Client: The target is an ArsR family transcriptional regulator from Rothia: MKPVEDQSPEVLAAVYSFGNALRLAIIRRLQDGPKFRAEIIGDLDVSWTSASHQLQYLREQGLVIAEQVPGVGRPVRYSLDPERVDEVLQAFLAYFRGDSLDAP

The starting nanobody, numbered sequentially along its chain, is: QVQLQESGGGLVQAGGSLRLSCAASGSISNIKNTGWYRQAPGKEREFVATISSRGRTVYADSVKGRFTISRDNAKNTVYLQMNSLKPEDTAVYYCAVRILIDPEELLYTTYWGQGTQVTVSS

Here is the predicted structure of the unmutated complex.
Amino acid sequence: MKPVEDQSPEVLAAVYSFGNALRLAIIRRLQDGPKFRAEIIGDLDVSWTSASHQLQYLREQGLVIAEQVPGVGRPVRYSLDPERVDEVLQAFLAYFRGDSLDAP
Amino acid sequence: QVQLQESGGGLVQAGGSLRLSCAASGSISNIKNTGWYRQAPGKEREFVATISSRGRTVYADSVKGRFTISRDNAKNTVYLQMNSLKPEDTAVYYCAVRILIDPEELLYTTYWGQGTQVTVSS
Repeated sequence: MKPVEDQSPEVLAAVYSFGNALRLAIIRRLQDGPKFRAEIIGDLDVSWTSASHQLQYLREQGLVIAEQVPGVGRPVRYSLDPERVDEVLQAFLAYFRGDSLDAP
Repeated sequence: QVQLQESGGGLVQAGGSLRLSCAASGSISNIKNTGWYRQAPGKEREFVATISSRGRTVYADSVKGRFTISRDNAKNTVYLQMNSLKPEDTAVYYCAVRILIDPEELLYTTYWGQGTQVTVSS
């Protein structure tokens, strides 16, 4: 689908990330700090596979960071990237308000 | 492979200022960002500020306008200037460096300093 009305990649990232209920729930759960996958998606009312795909989408947008931490099996925790979250959120708000559409 | 040494913590009265330093040594390639986090007793570690490899800064809402993060690349040192300190800022402050360890999988890791105590008395 082509962008409409000068929608930047950051504006589209906001639409597809914040405008999807499951993705938004994942983002909300990460507001409290880093979490393991099971802590993020283990009790969502969807299949594990579906929730894992949504988490992967957020990683591809740079909103979620996967980080290897100490422990048995080299566990991975997920967190929000504050720089990317700010960039995407500010681009969305500027577009929504009709401000300048300068991409960062 | 990265070693971090914080300094500059201490006891200060409310309204005062402190400047924290974080000197990095060892292998310092592939840095995504360097930042400061803090942990008050009985609470989880929380984000304070980051500076990216390209120099973009991000702050927690609770410190915006009072704290400034900066970097001296020649010294491999990141600073946190803390002004208008409040008792609520009392915590152990940790320097953290986030490094990309697997570019194909976009996998990161974080190296942490030992922490420096900041105590703000009323």

Consultant: All structures and binding effects here are computed predictions, not experimental measurements.

Client: The first candidate is Y108F. The binder's Tyr108, in CDR3, rests against target Ile65 and forms backbone hydrogen bonds with Ala66 and Gln68. What's the predicted effect on binding?

Consultant: Neutral, by prediction. Phenylalanine keeps those contacts, so the hydroxyl seems dispensable. The starting sequence remains our working design.

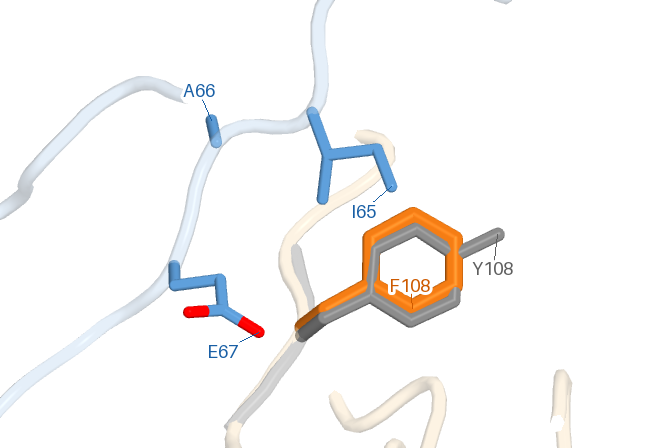
Y108F beside target Ile65, Ala66 and Glu67, with the old side chain gray, the new one orange and target residues blue. Only one of the repeated predictions is pictured each time, with dashes for its possible hydrogen bonds; the text counts only contacts that most of the models share.

Client: True or false: I28T/L100R/E105P would outperform the working design. Binder Ile28 and Leu100 have no steady target contact, while Glu105's backbone hydrogen-bonds to target Arg59.

Consultant: False, it is predicted to underperform badly, with no reliable placement on the target. Proline could distort CDR3 near Arg59, but any of the replacements might be responsible.

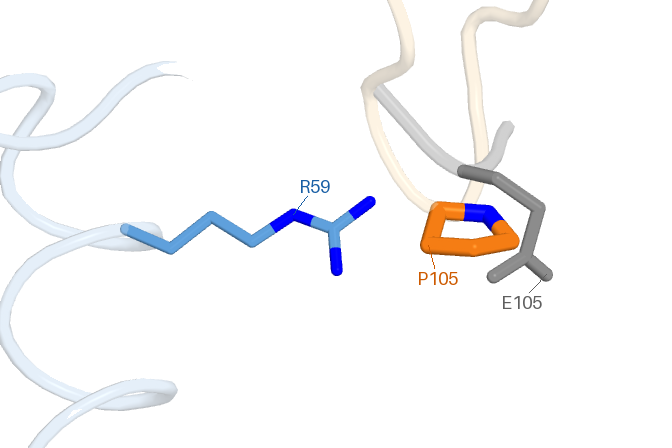
E105P near target Arg59.

Client: I'm deciding whether to order E104D, at a CDR3 position with no lasting target contact. Is it predicted to bind better or worse?

Consultant: Neither, predicted binding is about the same. Aspartate also stays clear of the target, so shortening the side chain probably matters little.

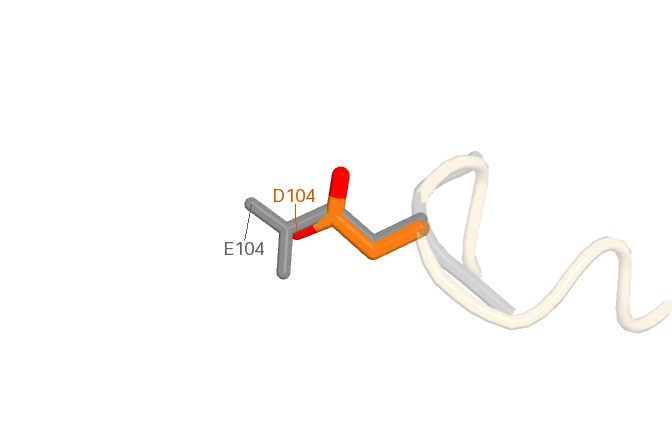
E104D, with no target residue close enough to draw.

Client: Next is R98L. Arg98, in CDR3, lies against target Ile65 and forms a salt bridge with Glu67. What's the effect?

Consultant: Positive, the predictions say, and this becomes the working design. Leucine gives up the salt bridge but touches both residues, and its nonpolar surface may suit Ile65 better. Elsewhere, binder Arg54 gains contact with target Glu83 and a salt bridge to Glu87, while binder Phe47 and Val58 leave target Pro82.

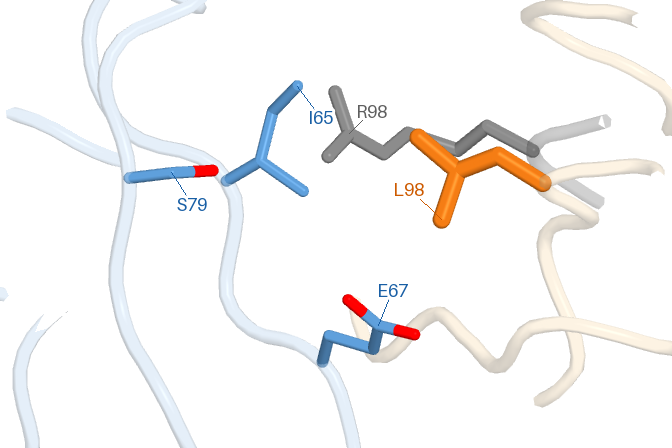
R98L among target Ile65, Glu67 and Ser79.

Client: True or false: R56V/Y108F/T110I would beat that. Arg56, in CDR2, touches target Pro82 and Glu83, hydrogen-bonds to Pro82's backbone and pairs with Asp86. Binder Tyr108 sits on the target's Ile65 strand, and Thr110 hydrogen-bonds to its Glu67.

Consultant: False, it is expected to fall far short, and no dependable complex emerges. Y108F was tolerated alone, so suspicion falls on the others. Isoleucine, notably, has no hydroxyl to offer Glu67.

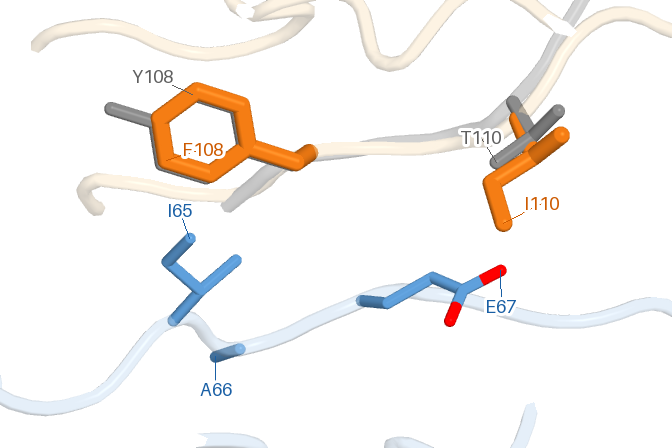
Y108F and T110I beside target Ile65, Ala66 and Glu67.

Client: Is K32N/S52N/I101Q expected to bind better or worse? Lys32, in CDR1, touches target Ile65 and salt-bridges to Asp81. Ser52, in CDR2, hydrogen-bonds to target Glu83, and binder Ile101 grazes target Gln68.

Consultant: Much worse, by prediction, with no trustworthy binding arrangement. Losing lysine's charge beside Asp81 or crowding Glu83 could explain it, but the effects can't be separated.

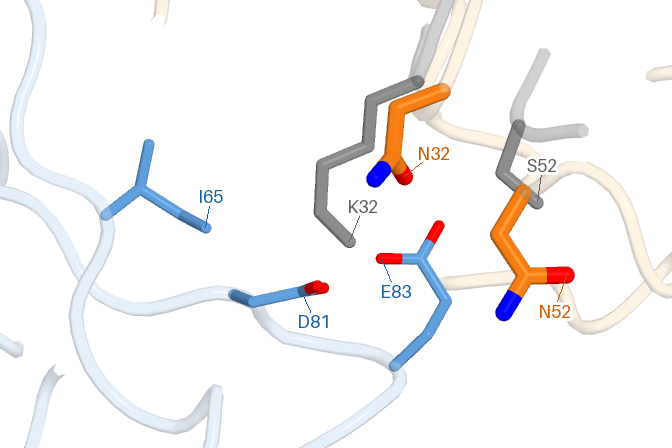
K32N and S52N near target Ile65, Asp81 and Glu83.

Client: What does L107I do? Leu107, in CDR3, nestles against target Ala66, Gln68 and Val76.

Consultant: Neutral is the prediction. Isoleucine only brushes Arg59, Ala66 and Gln68 on the target, so a snug fit here may be unnecessary. We keep leucine.

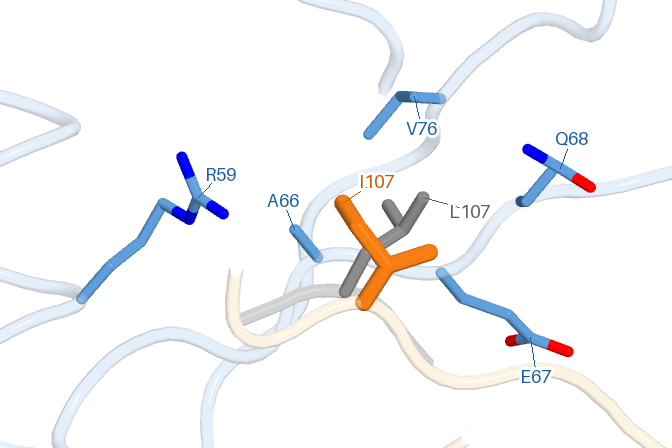
L107I amid target Arg59, Ala66, Glu67, Gln68 and Val76.

Client: True or false: R54Y/R56Y/Y108P would come out ahead. Binder Arg54 and Arg56 form salt bridges with target Glu87 and Asp86, respectively, and Tyr108 pairs its backbone with target Ala66 and Gln68.

Consultant: False, it is predicted to trail far behind, without a credible docked structure. Proline lacks the amide hydrogen used in strand pairing, and the tyrosines remove positive charge facing an acidic helix. Either could be costly.

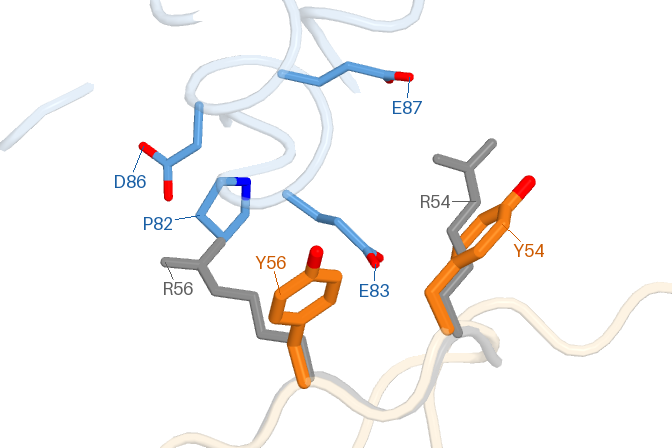
R56Y and R54Y, laid onto the earlier design's pose, near target Pro82, Glu83, Asp86 and Glu87.

Client: Should I order R56K? The arginine touches target Pro82 and Glu83, with a hydrogen bond to Pro82's backbone and the salt bridge to Asp86.

Consultant: Predicted binding is about the same. Lysine keeps everything except the hydrogen bond, which therefore seems to add little. Arginine stays.

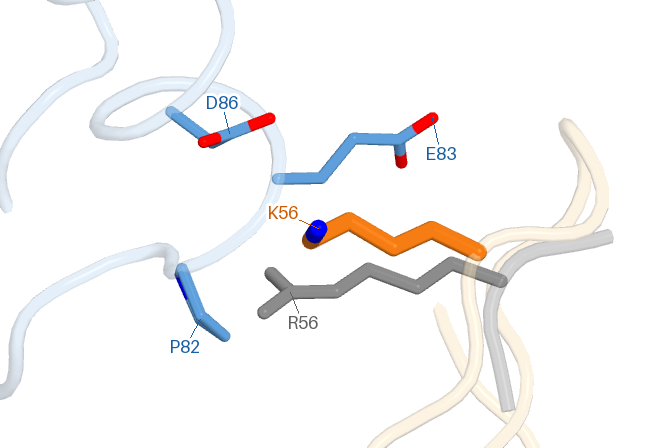
R56K beside target Pro82, Glu83 and Asp86.

Client: And the effect of S53N? Ser53, in CDR2, makes no consistent contact with the target.

Consultant: Positive in the modelling, so it joins the working design. Asparagine only skims target Glu83, which hardly explains the gain. A shift in how the binder sits may: framework Tyr37 now meets target Arg77, and Phe47 meets the target loop at Gly33 and Pro34. Meanwhile, binder Arg54 loses its bridge to Glu87, and Leu106 leaves target Glu60.

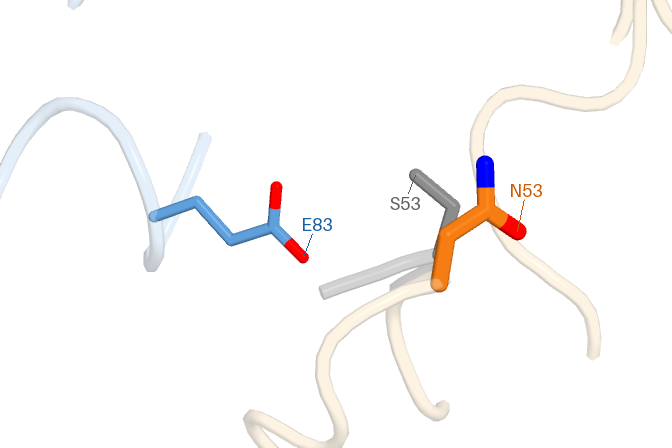
S53N near target Glu83, with the old binder laid onto the new pose.

Client: True or false: T50I/V58I/L106R would improve on that. In CDR2, Thr50 has no steady contact and Val58 touches target Asp32. In CDR3, Leu106 lightly touches target Arg59 and Ala66.

Consultant: True, it is predicted to outperform, and all three carry forward. Both isoleucines reach target Pro82, with Ile58 still touching Asp32. Arg106 hydrogen-bonds with target Arg59, through the backbone of each, and lies against Glu60. Nonpolar cover for the proline and positive charge near the glutamate both make sense, but no single replacement can take the credit.

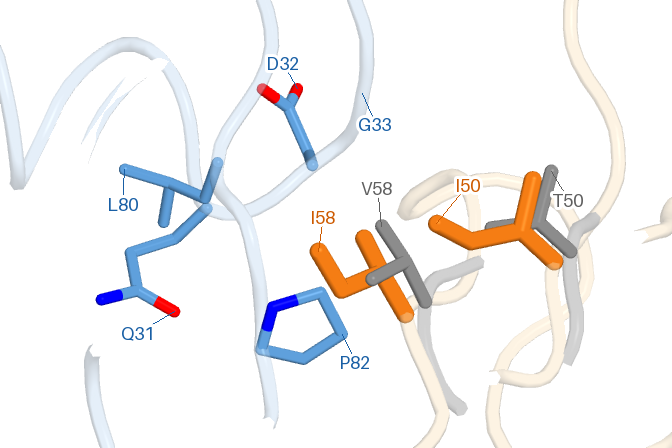
V58I and T50I near target Gln31, Asp32, Gly33, Leu80 and Pro82.

Client: Is N33V/I58N/T110K better or worse? Binder Asn33 brushes target Ile65, Ile58 touches target Asp32 and Pro82, and Thr110 hydrogen-bonds to target Glu67.

Consultant: Far worse; predicted binding drops sharply. Val33 and Asn58 hold no steady contacts, and Lys110 puts positive charge close to target Arg77. Binder Phe47 also leaves the target's Asp32–Pro34 loop. Repulsion and lost packing probably combine.

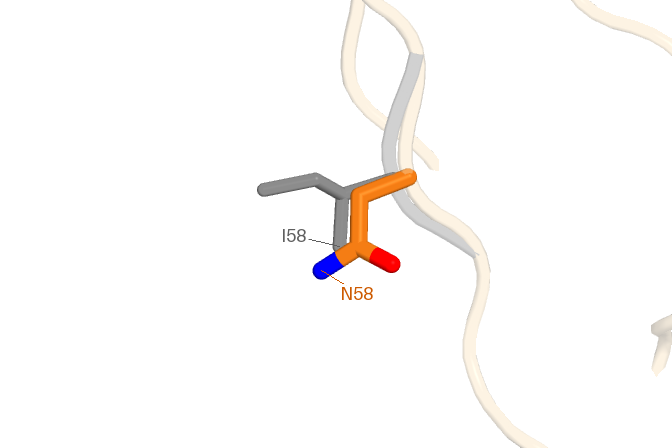
I58N, with the old binder laid onto the new pose and no target residue close enough to draw.

Client: How does T110S fare, given the threonine's hydrogen bond to target Glu67?

Consultant: Neutral, as computed. Serine keeps that bond, suggesting that the hydroxyl matters more than the methyl group. That fits the poor showing of candidates carrying isoleucine or lysine here. Threonine stays.

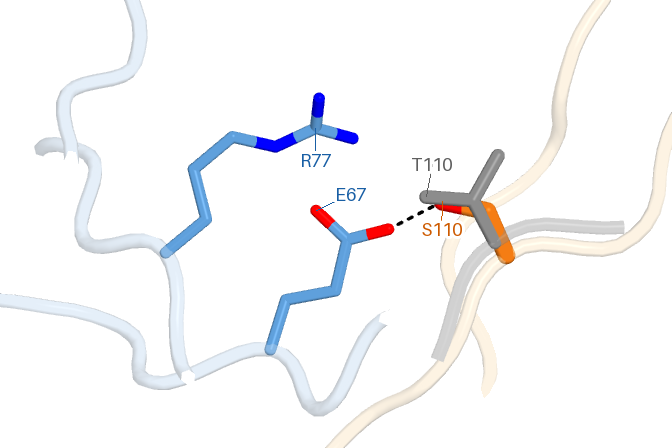
T110S near target Glu67 and Arg77.

Client: True or false: N53S/L98K/E105D would outperform the working design. Binder Asn53 skims target Glu83, Leu98 touches target Ile65 and Glu67, and Glu105's backbone bonds to target Arg59.

Consultant: False, it is predicted to do far worse. Ser53 loses its contact, Lys98 touches Ile65 and salt-bridges to Glu67, and Asp105 keeps the backbone bond. Binder Phe47 shifts from the target loop to Pro82. Undoing S53N and putting charge back at 98 plausibly reverses the earlier gains.

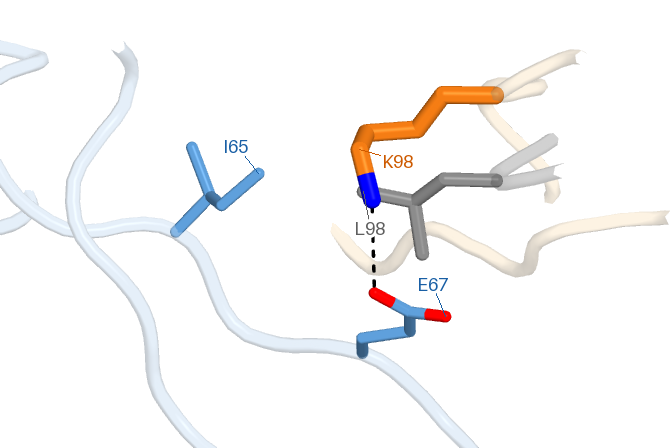
L98K beside target Ile65 and Glu67.

Client: Is R56K predicted to bind better or worse in the current design? Arg56 now lies against target Pro82, Glu83 and Asp86, still forming its salt bridge.

Consultant: Neither, the prediction is about level. Lysine reproduces those contacts, so the two long, positive side chains look interchangeable. The working design is unchanged.

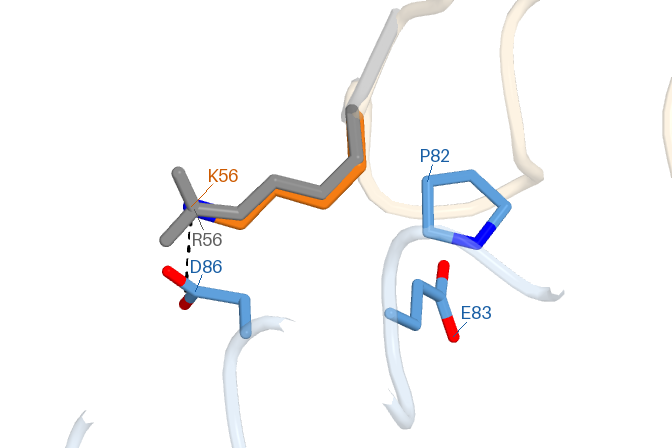
R56K against target Pro82, Glu83 and Asp86.

Client: What's the effect of R56L/I58V/I101A? Binder Arg56 has those same partners, Ile58 touches target Asp32 and Pro82, and Ile101 grazes target Gln68.

Consultant: Neutral by prediction, so none is adopted. Leu56 keeps the packing without the salt bridge, Val58 keeps its partners, and Ala101 loses contact. Charge at 56 thus seems optional, though a new salt bridge from binder Arg54 to target Glu83 may compensate.

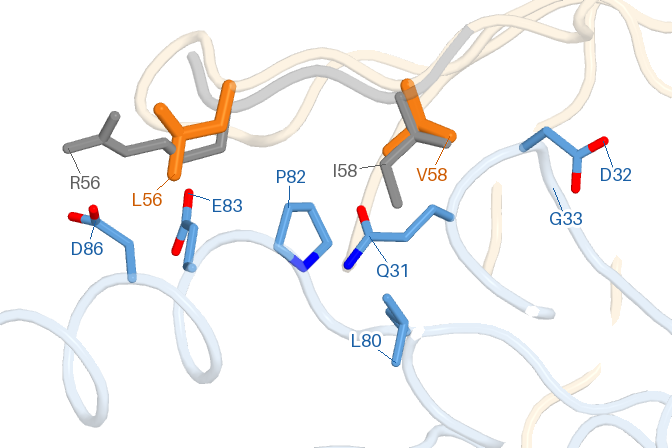
I58V and R56L near target Asp32, Pro82, Glu83 and Asp86.

Client: True or false: S52K would beat the working design. Binder Ser52 sits against target Glu83 and hydrogen-bonds to it.

Consultant: False, predicted binding is far weaker. Lysine touches Glu83 but loses the hydrogen bond and forms no salt bridge, while binder Phe47 leaves the Asp32–Pro34 loop. The site probably needs a small side chain, which would also fit the poor candidate containing S52N.

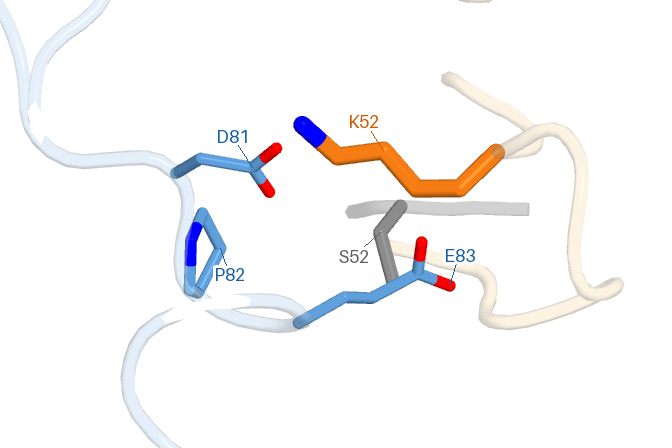
S52K near target Asp81, Pro82 and Glu83.

Client: Which design is best overall?

Consultant: The one carrying T50I/S53N/V58I/R98L/L106R. It is predicted to bind far better than the start, with a confidently modelled interface. Its sequence is: QVQLQESGGGLVQAGGSLRLSCAASGSISNIKNTGWYRQAPGKEREFVAIISNRGRTIYADSVKGRFTISRDNAKNTVYLQMNSLKPEDTAVYYCAVLILIDPEERLYTTYWGQGTQVTVSS

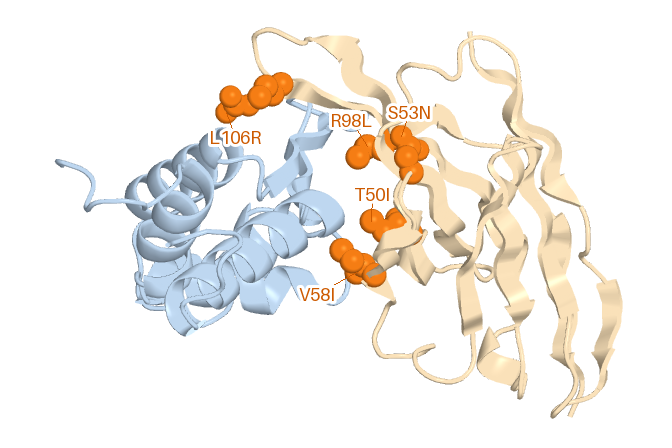
The final complex, with the target pale blue, the binder pale orange and side chains that differ from the start as orange spheres.

Client: So what does this target want from a binder?

Consultant: The predictions favor a CDR3 that pairs with the target's Ile65–Gln68 strand through residues 108 and 109. Either tyrosine or phenylalanine serves at 108, leucine is preferred to arginine at 98, and 110 seems to want a small hydroxyl side chain for Glu67. Binder residues 105 and 106 bond to target Arg59, and Lys32 pairs with target Asp81.

Along the target's Pro82–Asp86 helix, they favor serine at binder position 52, asparagine at 53, nonpolar side chains at 50 and 58, and arginine, lysine or possibly leucine at 56. Framework Phe47 belongs against the target's Asp32–Pro34 loop, since losing that contact repeatedly accompanies large predicted drops.

The clearest thing to avoid is lysine at 52. Prolines at 105 or 108, a polar residue at 58 and positive charge at 110 also look risky, though those appear only alongside other replacements. Opposite charges alone don't guarantee a gain against this acidic surface; fit seems to matter more.